Designing a minibinder against an HPt domain-containing protein from Rhodobacterales

Target sequence: MSSTYRSHRPSESAQNDFAQMLAPVRMAFLSSLPEHIEAFENYCALEAQAARLEVADGLARRAHRIFGVAETLSFPKLGQTALKLEVEISNDSTGTDLSHLAGELVSEMYQALNS

Starting binder: SDEDSKEFLELFDMWFVHGNDYTNEENLEILQKMEDIVLKNLPSEDKEILLSFARREIAYTKELIEEEKQQ

In silico complex, binder last:
């Protein structure tokens, strides 16, 4: 059963179009990455510790969602970087500059878009 | 079904892209609707993968809700 086709009777019964949903989910994931990239690029531009603290929770939640989908879709390096960033932001109450991890995550999201 | 696939992708976009615009309780409802769609459409290998995904994110979101109660 093709994940991208809807079969008419009499050629073939499309018993469950949902059976091939990983491909469209992967496409939705990739199509959404530019919005996530923008958020992490904006973080990398922040210079003030207080500004980093203001966005930290939202970025941790965003990194978690990227990790969860990357694990499901078999993007292991992207998933591991997202998880590490989520954990480090969540454990940091001081606004530590994590631009190196955010930049790594951005680079890996670009690599996923170009693959 | 086509309608189930479309609804799943709409819910996925709400959660994945716009999840910061919702409360944890609202995101839990979105994820639970995704789980319900997957359960309606069992069995298949893709459905088992998506079911495992939905259940992991539901569990995580419930933990966030519990943490908020501690604040």
């Amino acid at each position: 059963m093709s994940s991208t086709y809807r079969s008419h009777r009499p050629s073939e019964s499309a018993q469950n179009d949902f059976a091939q949903m990983l491909a469209p989910v992967r496409m939705a994931f990739l199509s959404s990455l530019p919005e996530h990239i923008e958020a992490f690029e904006n973080y990398c531009a922040l210079e003030a510790q207080a500004a980093r603290l203001e966005v930290a929770d939202g970025l941790a939640r965003r990194a978690h969602r990227i990790f969860g989908v990357a694990e499901t879709l078999s993007f292991p390096k992207l998933g591991q970087t997202a998880l590490k960033l989520e954990v480090e932001i969540s454990n940091d109450s001081t606004g530590t500059d994590l631009s190196h991890l955010a930049g790594e995550l951005v680079s890996e999201m670009y690599q996923a878009l170009n693959s | 079904s086509d309608e189930d696939s479309k609804e799943f992708l709409e819910l996925f976009d709400m959660w994945f892209v716009h999840g910061n615009d919702y409360t944890n309780e609202e995101n839990l409802e979105i994820l639970q609707k995704m789980e319900d769609i997957v359960l309606k459409n069992l069995p298949s290998e893709d459905k088992e993968i998506l079911l495992s995904f939905a259940r992991r994110e539901i569990a995580y979101t419930k933990e966030l809700i519990e943490e908020e109660k501690q604040q």

Every structure and outcome described here came from computation, and none from experiment.

The first round made the binder substitutions D2Y, F8A and G19R, which were expected to weaken binding greatly. F8 had rested against the target's F18, M21 and V25, while position 19 lay beside the target's R65. The variant could not be placed reliably, so a lost hydrophobic contact and repulsion between arginines were only possible explanations.

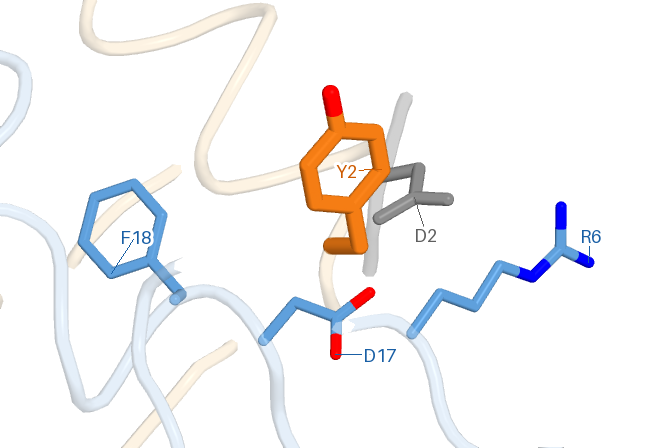
D2Y, laid onto the earlier pose near target R6, D17 and F18, with the old side chain gray, the new one orange and target residues blue. Only one of the repeated predictions is pictured each time, with dashes for its possible hydrogen bonds; the text counts only contacts that most of the models share.

With F12E and L50A, the binder was predicted to bind far less strongly than the incumbent, still the starting design. In the first helix, F12 had covered the target's V25, A28 and V69, which glutamate only grazed. In the third, alanine gave up most of L50's contact with the target's F18 and L22. Both changes plausibly left hydrophobic surface uncovered.

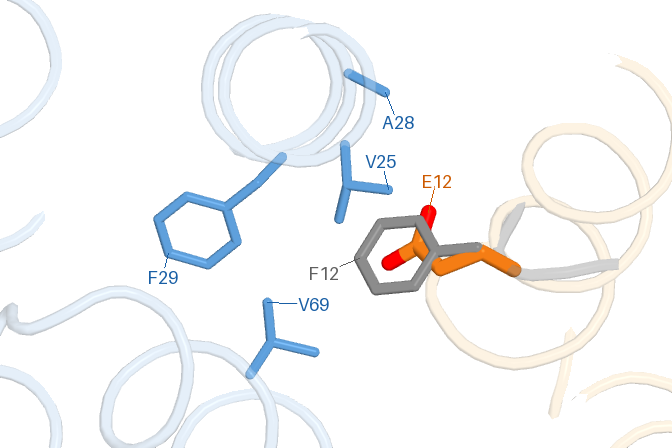
F12E beside target V25, A28, F29 and V69.

Next, F16W, N20Y and I37G were set against the incumbent, and their predicted binding was far inferior. Tryptophan stayed in the pocket around the target's F29, but the backbone at 16 lost its hydrogen bonds to the target's H36 and R65. Tyrosine traded N20's bonds to the target's R65 and G58 backbone for one to H36. Glycine dropped the contact with target F18 and may have loosened the second helix.

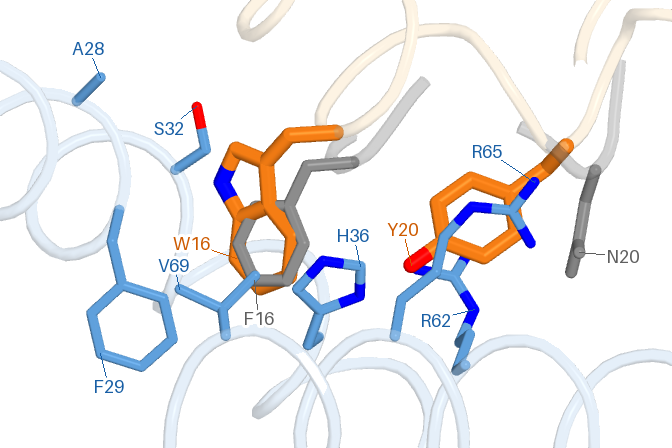
F16W and N20Y among target residues including F29, H36, R62 and R65.

The variant with S5A, F16R and N41S was predicted to bind about as strongly as the incumbent. Alanine and serine kept their predecessors' contacts with the target's M21 and F18, respectively. Arginine gave up much of F16's packing but hydrogen-bonded to the target's S32 and A28 backbone, suggesting that polar contacts could stand in for the ring.

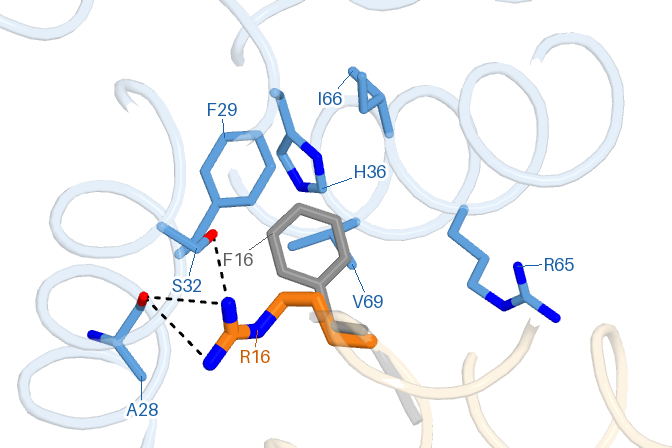
F16R with target residues including A28, F29 and S32.

Versus the incumbent, the D2P, F12Y and N20H variant was modelled as the weaker binder. Proline only brushed the target, and tyrosine kept F12's contacts. Histidine bonded to the target's R61 and R62 instead of G58 and R65. Several new bonds formed to R61, but they apparently did not repay those lost, including the binder's Y60 bond to that same arginine.

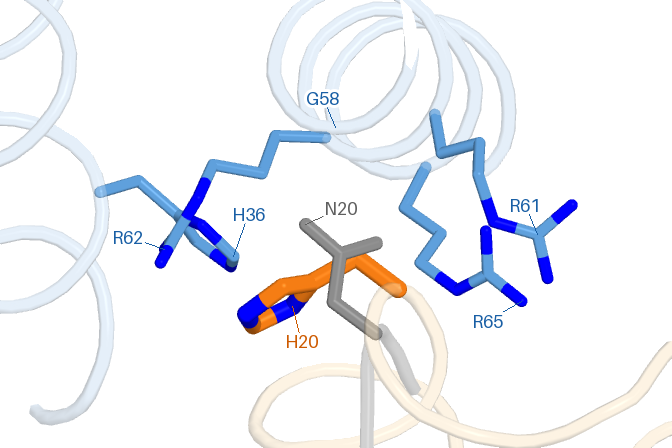
N20H near target G58, R61, R62 and R65.

L9Y, F12I and N20D together were expected to weaken binding sharply. Aspartate formed a salt bridge with the target's R65 but lost the bond to G58, whose backbone presumably needed the donor that asparagine offered. Of their former target partners, Y9 kept only P24 and I12 only V25. The whole pose shifted, making blame hard to assign.

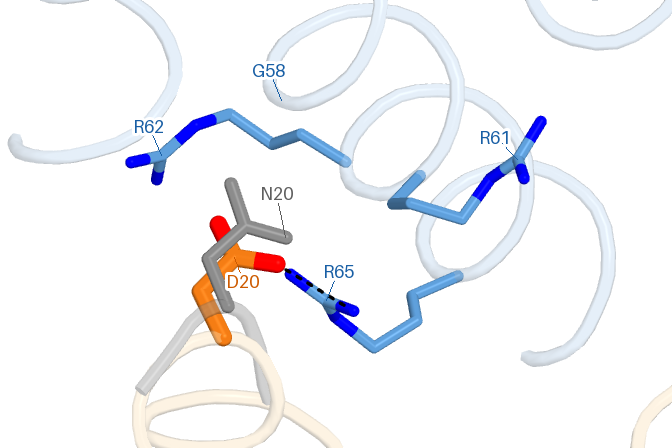
N20D near target G58, R61, R62 and R65.

Given N41K and E45I, the binder was predicted to bind more strongly, and this variant became the incumbent. Lysine let go of the target's F18, while isoleucine, in the third helix, settled against that ring where glutamate had made no lasting contact. A hydrophobic partner for F18 was a plausible benefit, though neither substitution was tested alone.

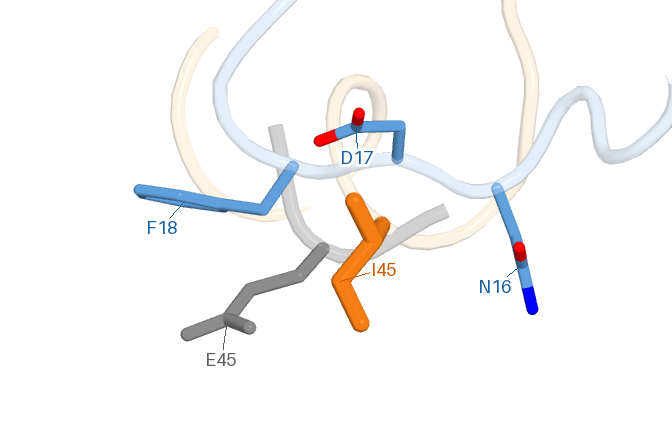
E45I beside target N16, D17 and F18.

When E57F, Y60H and L64Y were compared with the new incumbent, their modelled binding was inferior. Phenylalanine lay across the target's H64, R65 and G68 but could not keep E57's hydrogen bond to H64. Histidine bonded to H64 instead, giving up Y60's bond to target E86, and Y64 still touched target R61. The binder's R56 also lost its bond to target T72. Added ring contacts seemed a poor exchange for this polar network.

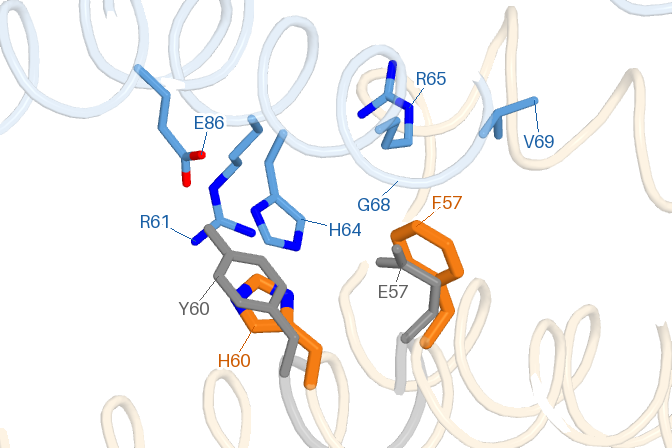
E57F and Y60H with target residues including H64, R65, G68 and E86.

The F16N and V38A variant was predicted to bind about as strongly as the incumbent and was not kept. Asparagine shed the ring's broad packing, hydrogen-bonded to the target's S32 and H36, and preserved the backbone bond to R65. Alanine picked up a contact with target F18. Again, polar bonds appeared able to compensate at position 16.

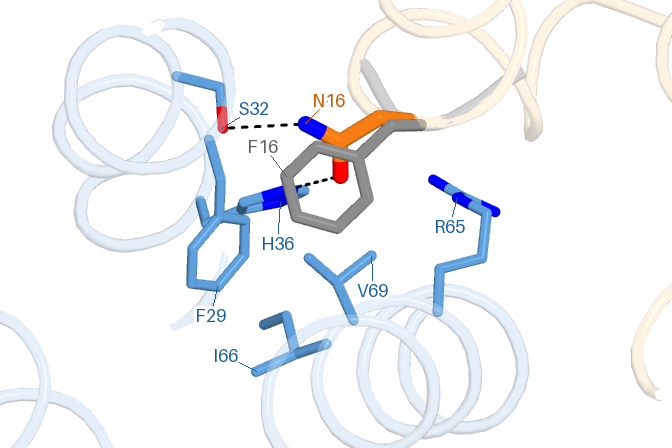
F16N with target residues including S32, H36 and R65.

Relative to the incumbent, the F12M and I45K variant was computed to be about an equally good binder, and it too was set aside. Methionine kept contact with the target's V25 and V69, though not A28 and F29, so a flexible hydrophobic chain seemed tolerable. Lysine lost I45's contact with target F18, which cautioned against crediting that contact alone for the earlier gain.

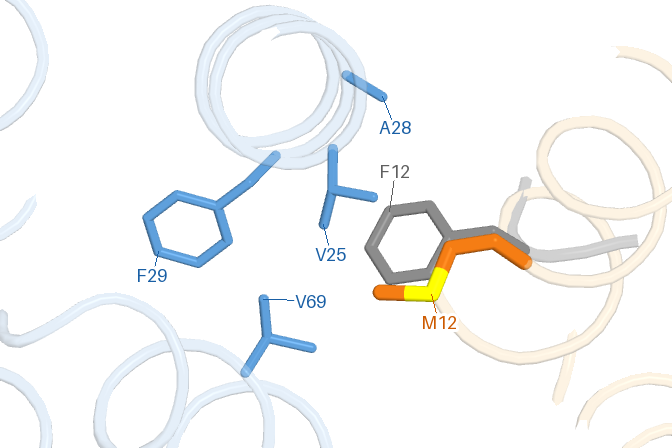
F12M beside target V25, A28, F29 and V69.

The combination of I45V, F53L and Y60E was expected to weaken binding. Valine touched the target's Q15 rather than F18. Leucine retained the target's V69 and T72 but missed G68, where the absence of a side chain had left room for a flat ring. Glutamate bonded to target H64 and lost the link to E86, whose charge it shared.

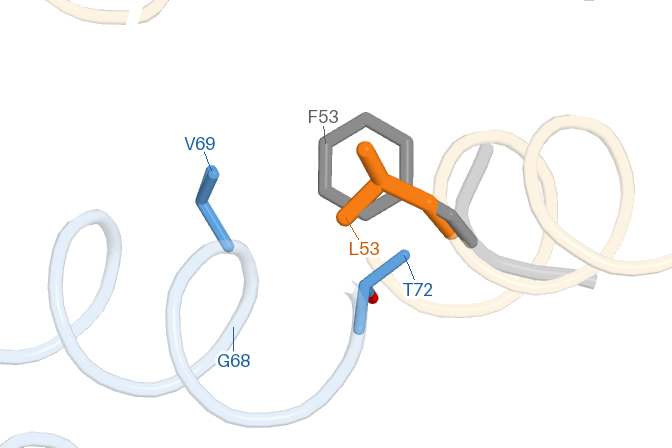
F53L beside target G68, V69 and T72.

Edited with L9Y, G19E and D46F, the binder was predicted to bind much less strongly. Tyrosine bonded to the backbone of target M21, while F46 lost aspartate's bond to that backbone and its contact with target F18. E19 formed a salt bridge with target R65, but the binder's F16 lost its backbone bonds to H36 and R65. Larger side chains may have unseated the first helix.

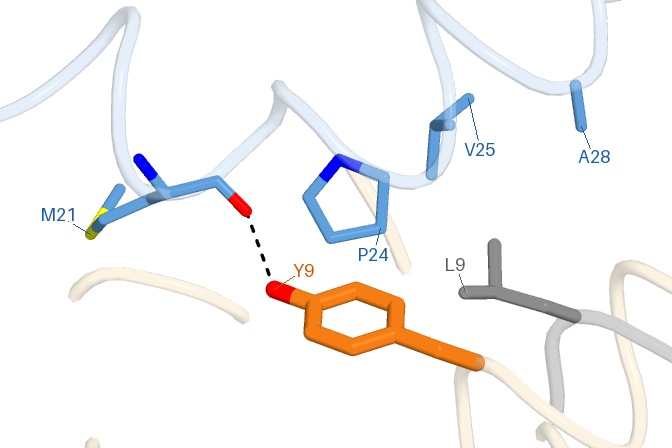
L9Y near target M21, P24, V25 and A28.

I49M and Y60N were then weighed against the incumbent, and their computed binding was inferior. Methionine kept the target's L22 and also reached T72. Asparagine still touched target H64 but no longer bonded to E86, presumably being too short. That bond had disappeared with histidine and glutamate as well, making it the likelier cost.

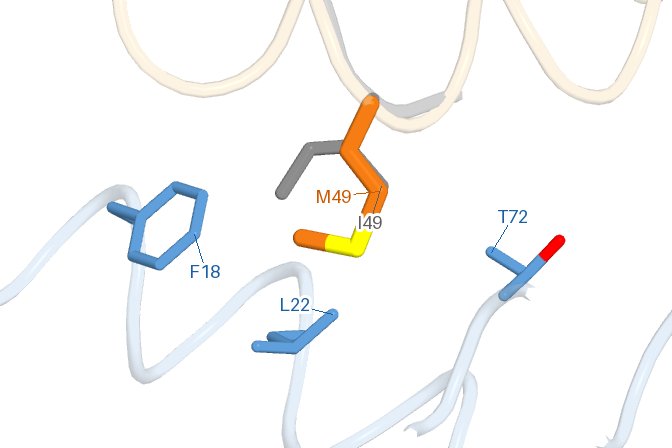
I49M near target F18, L22 and T72.

The variant carrying S5M, F16N and D46V was predicted to bind more strongly, and it became the incumbent. Methionine moved position 5's contact from the target's M21 to P24 and V25, and N16 again bonded to the target's S32 and H36. Valine replaced a charged group with a compact hydrophobic one against the target's F18, M21 and L22, although the binder's F8 lost its hold on M21 and V25. Since F16N had appeared in a neutral variant, the new hydrophobic contacts were the likelier source of the gain.

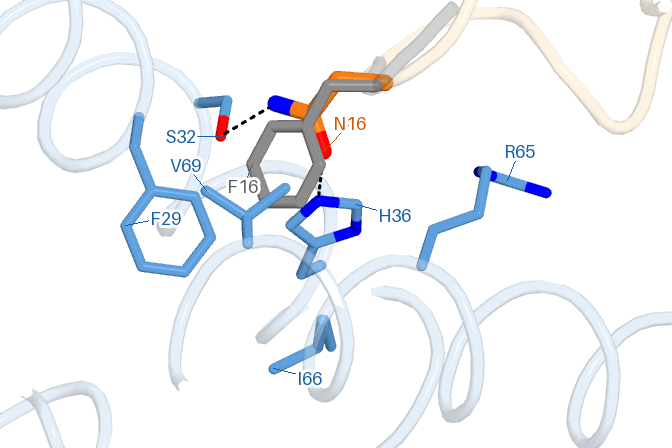
F16N with target residues including F29, S32, H36 and R65.

Against this incumbent, the F12D, N20S and Y60P variant was predicted to be a far weaker binder. No trustworthy complex emerged, so there were no new contacts to inspect. Chemically, it put a charge where F12 had met the target's A28, F29 and V69, shortened the side chain bridging the target's G58 and R65, and placed proline within a helix.

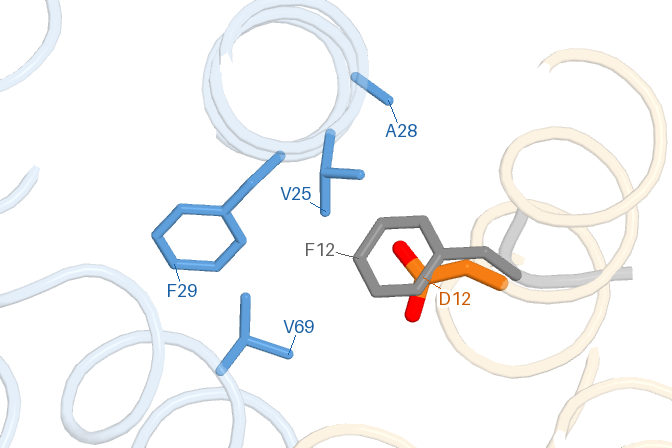
F12D, laid onto the earlier pose beside target V25, A28, F29 and V69.

F12Y, V17H and N20Q were expected to weaken binding severely. Tyrosine preserved F12's contacts, and histidine turned V17's contact with target E35 into a hydrogen bond. Glutamine, only a methylene longer than asparagine, lost the bonds to the target's G58 and R65, suggesting a strict geometric requirement. The binder's F53 and R56 also lost touch with target T72.

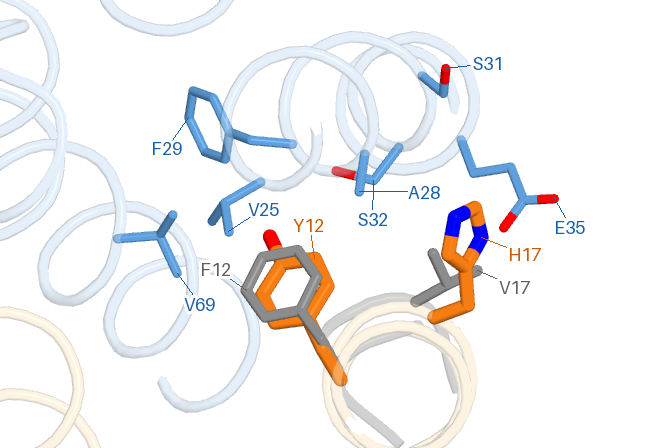
F12Y and V17H with target residues including A28, F29, S32, E35 and V69.

The best design overall carried S5M, F16N, N41K, E45I and D46V. Its interface was modelled with confidence, and it was predicted to bind far more strongly than the starting design.

Final binder: SDEDMKEFLELFDMWNVHGNDYTNEENLEILQKMEDIVLKKLPSIVKEILLSFARREIAYTKELIEEEKQQ

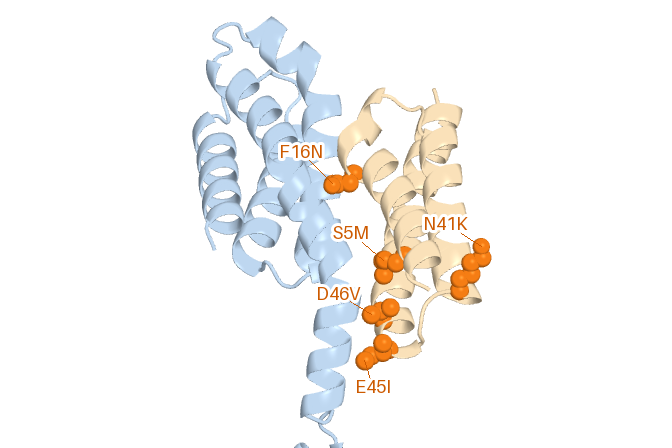
The final complex, with the target pale blue, the binder pale orange and the side chains that differ from the start as orange spheres.

Because substitutions always came in groups, the lessons for single positions remained inferences. The predictions favored hydrophobic cover for the target's F18, M21, L22, P24 and V25, supplied by the binder's M5, L9, I45, V46, I49 and L50, although position 45 also tolerated lysine. They favored phenylalanine at 12, or possibly methionine, and at 53, alongside W15, around the target's V69. Position 16 accepted phenylalanine or a polar side chain bonding to target S32.

Among polar contacts, the predictions favored N20 bridging the target's G58 backbone and R65, and Y60 reaching target E86, supported by the binder's R56 and E57 bonding to the target's T72 and H64. Every variant replacing N20 or Y60 fared worse. Also disfavored were variants with acidic residues, tyrosine or isoleucine at 12, large rings at 9 or 46, or charges at 19, even when they gained a salt bridge with the target's R65.